# Nanobody designs against a Saprospiraceae phosphoribosylpyrophosphate synthetase

The target is phosphoribosylpyrophosphate synthetase from Saprospiraceae, possibly a single domain of it.

Target sequence: MILDKYDTLMVAVDDLTAKGYTDTFKARKQVVEALYAKQEFDPEDLRIVKTYRFDGMTNPSDDVELFAIMANDGTMGTLVHSYGAEEDQNADMIKKIKFA

Starting nanobody, numbered sequentially rather than by an antibody scheme: EVQLVESGGGQVETGGSLRLSCQASGSFSSINVMAWFRQRPGKEREFVATINLKTGKTTYGSSVKGRFTISRDNAKSTVYLQMNSLKPEDTAVYYCYALSRTWTSWGQGTQVTVSS

Backbone model:
Amino acid sequence: MILDKYDTLMVAVDDLTAKGYTDTFKARKQVVEALYAKQEFDPEDLRIVKTYRFDGMTNPSDDVELFAIMANDGTMGTLVHSYGAEEDQNADMIKKIKFA
Amino acid sequence: EVQLVESGGGQVETGGSLRLSCQASGSFSSINVMAWFRQRPGKEREFVATINLKTGKTTYGSSVKGRFTISRDNAKSTVYLQMNSLKPEDTAVYYCYALSRTWTSWGQGTQVTVSS
């Protein structure tokens, strides 16, 4: 959907937080952690509701993806994955998370 | 997997109320979370409300908090969305969503139109 495109990552995170995605997810090697709920999830317990991409115009490794995620206990949050940053997120774990 | 059928949509004036229903066919007890999403004209589908069917915990998007209430009736395998103080910006197709560990399901949607 083109019409709800966000100008920047920060605007997107702020808007998603206002829309109920108030937790932050970290994809670890073995689990996905919700930092505020202090819960660990297997990837099949999660669904990606929407994905947003922000291009790092000079190098594809600077791209950032933002995921809006719902967990099977009702926890909702965002996950930010930057290909050019240090390994904050386990990319293989993210790939296991199905769409809603 | 279950089928979800929404009902209760329609046209209402600003300030009015509607109650949406989402009835699940099949194994209601296997559902962990039910939610309402909506899609406003020209916008992406957005979160409205959730209910954890095991604990009863509810959450809401900020634009509807205080005006909308999600609830359930386990005996009827049904989740409701009570919509009060409706505004034109609430005009959307409302979708019911069910999340289990092994499957998900979307309803077909019900139109809500709020006129000024």

Every structure and binding outcome here is a prediction, with no experimental measurement behind it.

## Design 1: L99→F and R101→F

This design carries L99→F and R101→F, and its predicted binding is far weaker than that of the starting nanobody, which serves as the working design. Both positions lie in CDR3. L99 packs against the target's R47, M70 and N72, while R101 forms salt bridges with the target's acidic D42, E44 and D45. The variant cannot be placed reliably on the target. Phenylalanine removes the charge at 101 and adds bulk at 99, and either could be responsible.

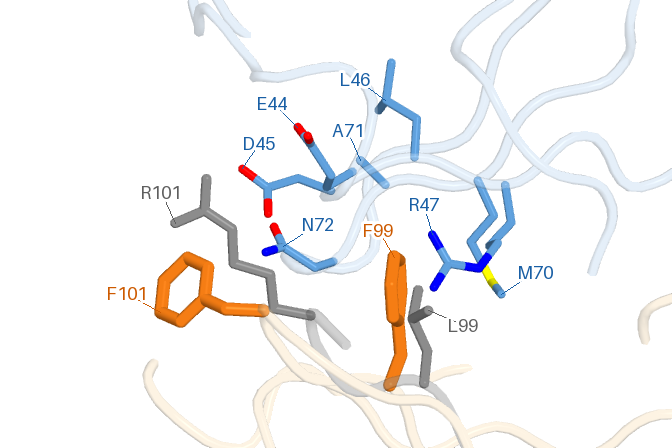
L99→F and R101→F near target E44, D45, R47, M70 and N72, with old side chains in gray, new ones in orange and target residues in blue. Throughout, dashed lines are the polar contacts of just the one model drawn; the description keeps to bonds found in a majority of the models.

## Design 2: T50→A and R101→I

Relative to the working design, T50→A with R101→I greatly weakens the modelled association. T50, in CDR2, only grazes the target's M70, G74 and M76. Isoleucine at 101 offers the target's acidic patch nothing but hydrocarbon, and no dependable complex emerges. The lost salt bridges are the likelier cause, although T50→A is not tested alone.

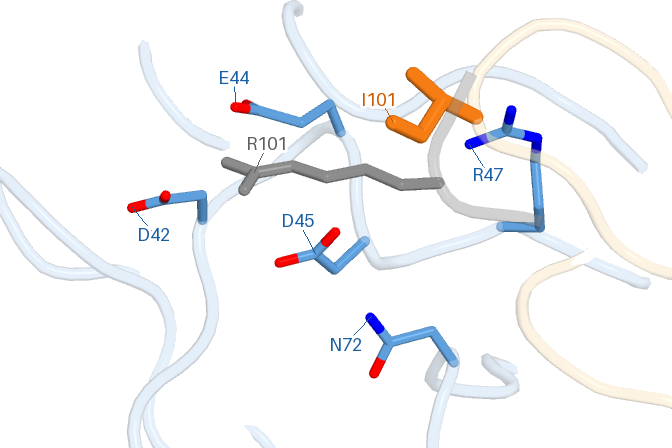
R101→I beside target D42, E44, D45, R47 and N72.

## Design 3: V33→Q

If V33→Q is made, the nanobody is expected to bind much worse. V33, in CDR1, rests against the target's N72, D73 and G74 loop region. With glutamine, the model finds no convincing way to dock the nanobody. A longer, polar side chain may be hard to bury here without hydrogen-bond partners for its amide.

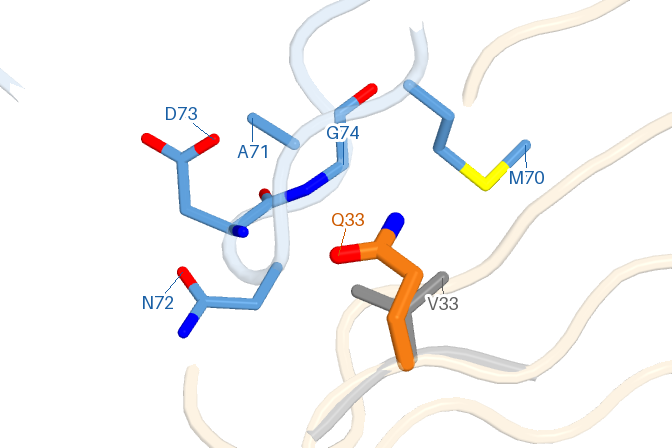
V33→Q, laid onto the earlier design's pose, with target M70, A71, N72, D73 and G74.

## Design 4: R101→E

Per the model, R101→E severely impairs recognition of the target. A negative side chain replaces the arginine that pairs with the target's D42, E44 and D45, and the binding geometry becomes uncertain. This single mutation shows that position 101 matters in its own right, presumably because attraction turns into repulsion.

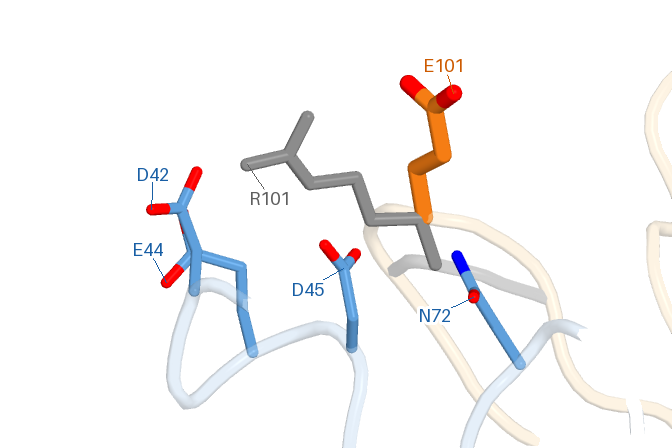
R101→E with target D42, E44, D45 and N72.

## Design 5: L99→I and S100→Q

Incorporating L99→I and S100→Q is predicted to reduce affinity sharply. L99 lies against the target's R47, M70 and N72, whereas its neighbor S100 only brushes R47. No trustworthy pose remains. Isoleucine is as large as leucine but branches closer to the backbone, which may spoil the fit. The longer glutamine could also interfere.

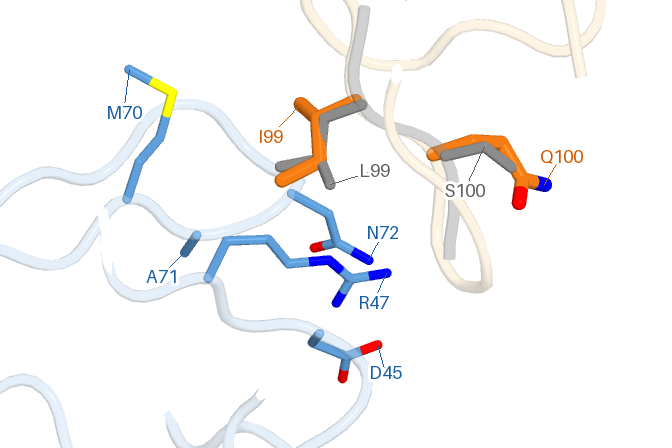
L99→I and S100→Q near target D45, R47, M70, A71 and N72.

## Design 6: Y97→D

The Y97→D change seems to hurt predicted binding badly. At the start of CDR3, Y97 packs against the target's M70 and its C-terminal A100. Aspartate replaces a broad ring with a short, charged group, and the model cannot settle on a complex. These nonpolar side chains probably need a nonpolar surface opposite them.

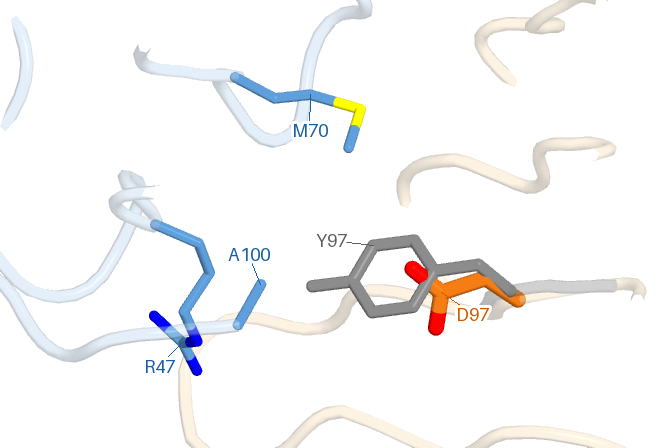
Y97→D with target R47, M70 and A100.

## Design 7: W103→H

The W103→H variant has stronger predicted binding than the working design. This CDR3 position makes only glancing contact with the target's R47, whether it holds tryptophan or the smaller, more polar histidine, so the contacts do not explain the gain. The mutation is carried forward into the working design.

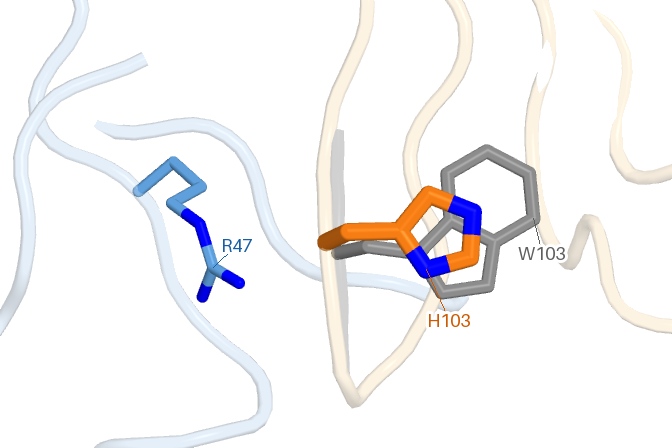
W103→H beside target R47.

## Design 8: R101→K

Against the updated working design, R101→K weakens the computed association. In that design, R101 forms salt bridges with the target's D42 and D45. Lysine pairs with D45 and packs against it, but loses D42. Keeping the charge is less costly than reversing it, yet lysine's compact amine probably spans neighboring carboxylates less well than arginine's broad guanidinium group.

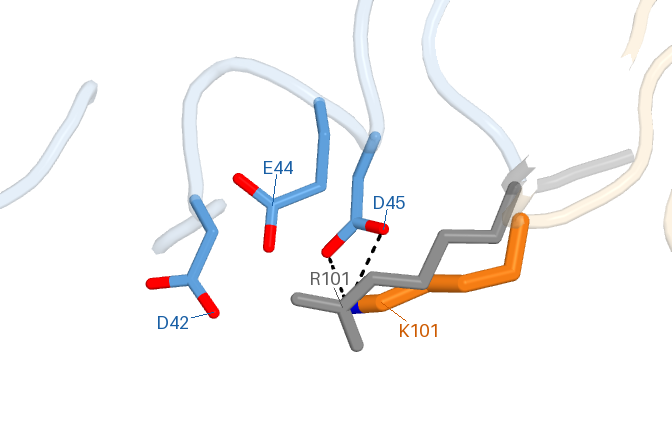
R101→K with target D42, E44 and D45.

## Design 9: Y97→G and T104→G

With Y97→G and T104→G, the nanobody is expected to bind far worse. Glycine strips away the packing of Y97 on the target's M70 and A100, and that of T104 on the target's R47. It may also make CDR3 more flexible. The variant has no reliable placement, which agrees with the sensitivity of Y97 seen earlier but does not separate the two mutations.

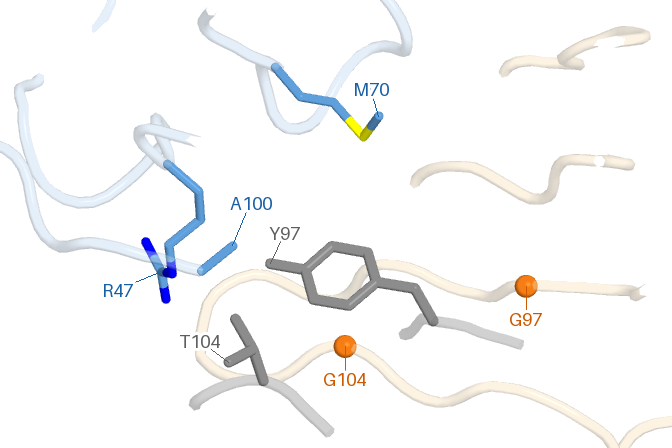
Y97→G and T104→G with target R47, M70 and A100.

## Design 10: V33→L and M34→V

In the model, V33→L with M34→V enhances recognition of the target. Leucine keeps valine's contacts with the target's N72 and G74, gives up D73 and reaches M70. Neither residue at position 34 touches the target consistently. Elsewhere, the nanobody's F47 stops packing on target G20, and its L99 stops packing on target M70.

Leucine against methionine is a plausible hydrophobic gain, but V34 could act indirectly on CDR1, so the credit belongs to the pair. Both join H103 in the working design.

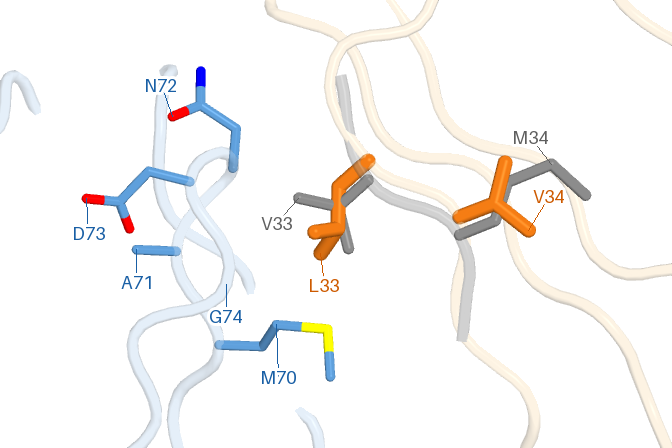
V33→L and M34→V near target M70, A71, N72, D73 and G74.

## Design 11: N52→Q and T104→E

Introducing N52→Q and T104→E causes a large drop in predicted affinity. N52, in CDR2, hydrogen-bonds to the backbone of the target's D73, and T104 packs against the target's R47. The model gives no credible arrangement for the variant. Glutamine may overshoot the backbone partner, and glutamate may fit poorly despite the nearby arginine. Their effects cannot be told apart.

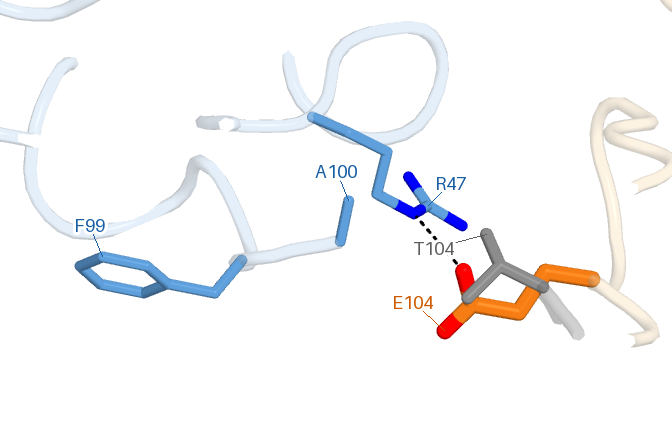
T104→E with target R47, F99 and A100.

## Design 12: N32→E and L99→N

The N32→E and L99→N combination appears to hurt modelled binding. In CDR1, E32 keeps the packing of N32 on the target's N72 and adds a hydrogen bond to it, but brings a negative charge close to the target's D45. N99 only skims target R47, A71 and N72, where leucine packs on R47 and N72.

The nanobody's F47 and T50 gain contact with target M70, and the backbone of its S100 hydrogen-bonds to target R47. Charge repulsion, looser packing or both may outweigh these additions.

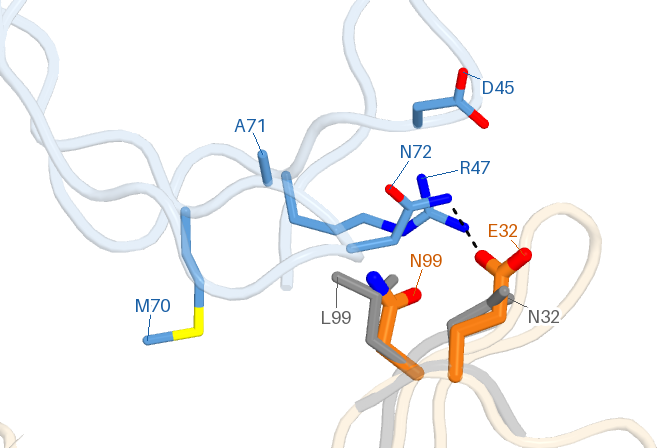
N32→E and L99→N with target D45, R47, M70, A71 and N72.

## Design 13: H103→W

Predicted binding of the H103→W variant is on par with that of the working design. Both residues just graze the target's R47, and the nanobody's F47 picks up packing on target M70. The earlier advantage of histidine is not evident with L33 and V34 present, so it may depend on context. The working design keeps H103.

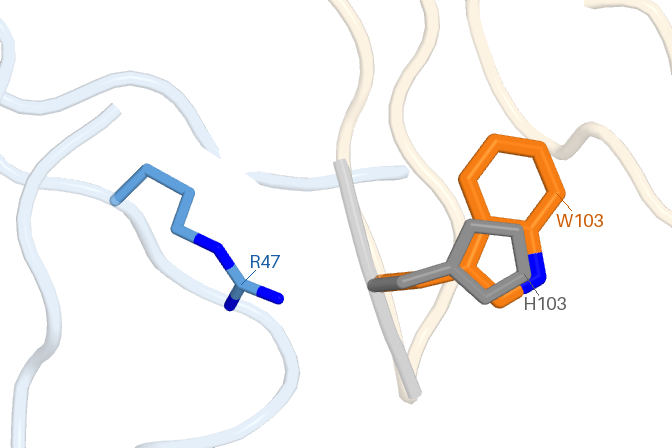
H103→W beside target R47.

## Design 14: L33→H and N52→D

Compared with the working design, L33→H with N52→D greatly weakens the predicted association. Histidine puts a polar ring where leucine meets the target's M70, N72 and G74. Aspartate puts a negative charge where asparagine bonds to the backbone of the target's D73. No well-defined complex results, and either mutation could disturb the grip on this loop.

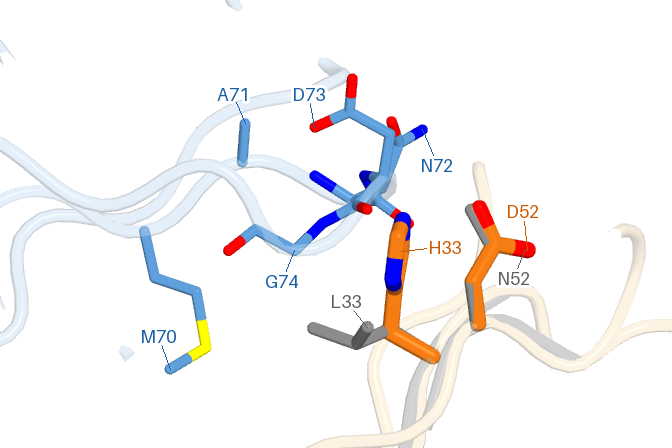
L33→H and N52→D, laid onto the earlier design's pose, with target M70, A71, N72, D73 and G74.

## Design 15: T104→S

If T104→S is made, the nanobody is expected to bind better. Serine keeps the hydroxyl and drops a methyl group, reducing the packing on the target's R47 to a light touch. Less contact does not itself explain a gain, though the smaller residue might let CDR3 settle more comfortably. S104 joins L33, V34 and H103 in the working design.

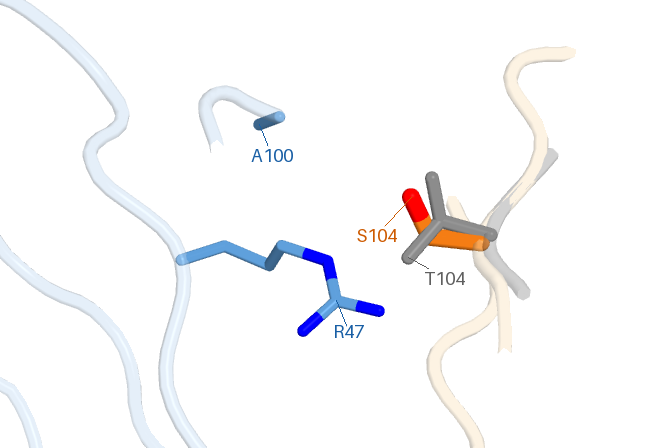
T104→S with target R47 and A100.

## Design 16: L99→V

According to the model, L99→V strongly impairs recognition. Leucine packs against the target's R47 and N72, which the shorter valine scarcely reaches. The nanobody's N52 also loses its packing on target D73. Valine branches next to the backbone, as isoleucine does in design 5, so shape may matter here as well as reach.

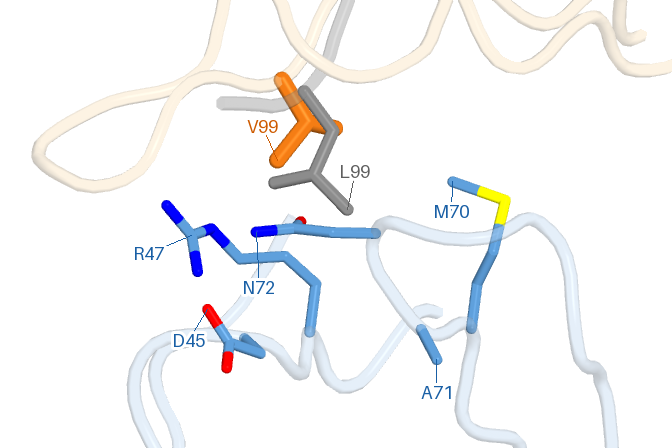
L99→V with target D45, R47, M70, A71 and N72.

## Design 17: N52→D

Incorporating N52→D alone is predicted to reduce affinity steeply. Asparagine packs on the target's D73 and hydrogen-bonds to its backbone, while aspartate retains only a faint contact. The two are nearly the same size, so the likely causes are the missing amide donor and a negative charge beside an acidic residue. This mutation could be enough to account for design 14, which therefore says little about H33.

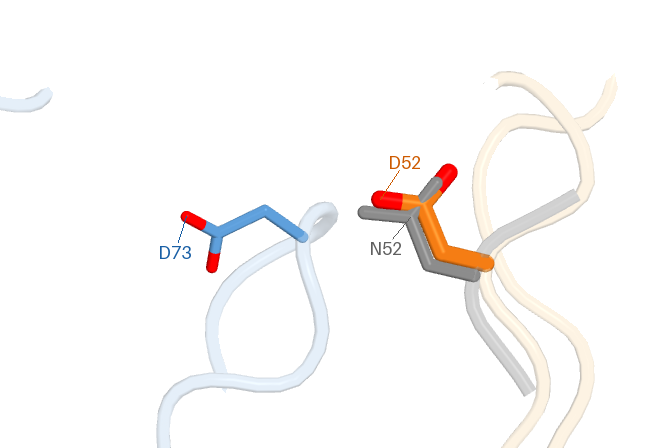
N52→D beside target D73.

## Design 18: L33→F and S100→D

Together, L33→F and S100→D seem to hurt computed binding considerably. F33 keeps leucine's contacts with the target's M70, N72 and G74 and adds A71. D100 loses serine's slight contact with target R47. The nanobody's K43 and F47 also gain packing on target I2 and G20, respectively.

The added contacts do not explain the decline. The ring may crowd the target's loop, or aspartate may be unwelcome next to the R101 that engages the acidic patch.

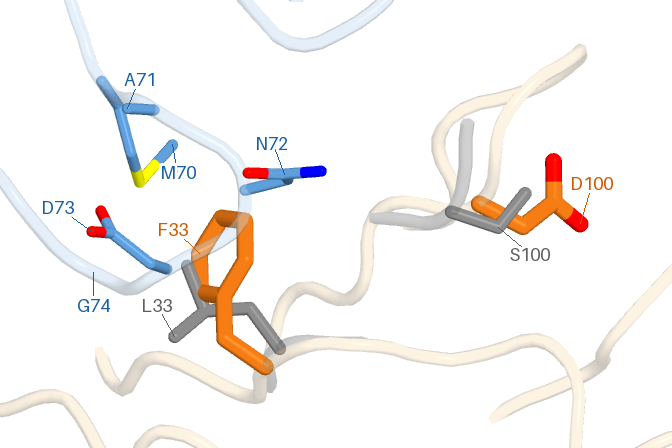
L33→F and S100→D near target M70, A71, N72, D73 and G74.

## Design 19: L99→A and R101→K

The variant with L99→A and R101→K has weaker predicted binding than the working design. Alanine loses the target's R47 and only brushes N72. Lysine keeps salt bridges with target D42 and D45 and still packs on target E44, but no longer pairs with its charge. The backbone of the nanobody's S100 gains hydrogen bonds to target R47 and N72.

R101→K is unfavorable alone in design 8, so the share due to alanine is unclear. The loss is milder than with L99→V, suggesting that lost packing is not valine's only problem.

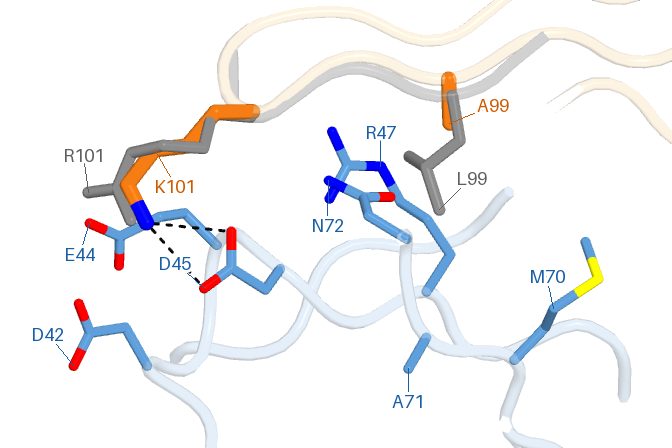
L99→A and R101→K with target D42, E44, D45, R47, M70, A71 and N72.

## The final design

The best design overall is design 15, which carries V33→L, M34→V, W103→H and T104→S. It is predicted to bind far better than the starting nanobody, and its interface is modelled with confidence.

Final sequence: EVQLVESGGGQVETGGSLRLSCQASGSFSSINLVAWFRQRPGKEREFVATINLKTGKTTYGSSVKGRFTISRDNAKSTVYLQMNSLKPEDTAVYYCYALSRTHSSWGQGTQVTVSS

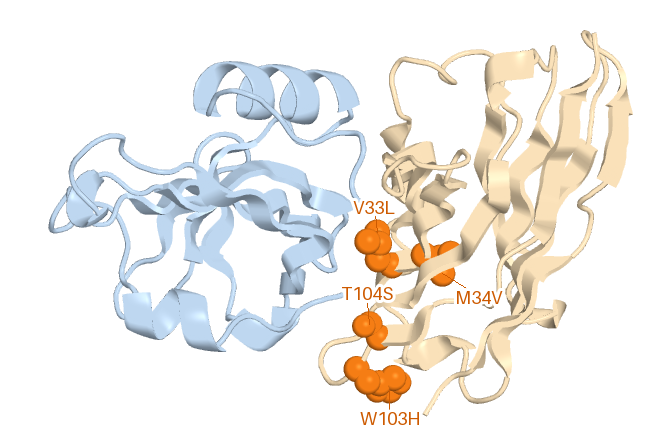
The final complex, with the target in pale blue, the nanobody in pale orange and side chains that differ from the start as orange spheres.

## What the predictions favor for this target

The predictions favor arginine at nanobody position 101, facing the target's D42, E44 and D45. Lysine is a weaker substitute, and every variant with an acidic or hydrophobic residue there fares far worse. Around the target's M70 to G74 segment, they favor leucine at 33, tested together with V34, and asparagine at 52 for the backbone of D73. N32 adds packing on target N72. In CDR3, they favor tyrosine at 97 against target M70 and A100, and leucine at 99 against target R47 and N72.

Framework residues complete the modelled interface, although no mutation tests them. The nanobody's F37, F47 and W106 provide aromatic packing on target V49 and M70, M76, and A100, respectively. Its K43 pairs with target D4, its E44 pairs with target K50 and hydrogen-bonds to target Y52, and its S62 bonds to the backbone of target A18.

The clearest mutations to avoid are acidic residues at 52, 97 and 101, glutamine at 33 and valine at 99. The light contacts with target R47 leave more room for change: serine is preferred to threonine at 104, and either histidine or tryptophan can serve at 103. Throughout, the predictions appear to reward matching shape and charge more than simply adding contacts.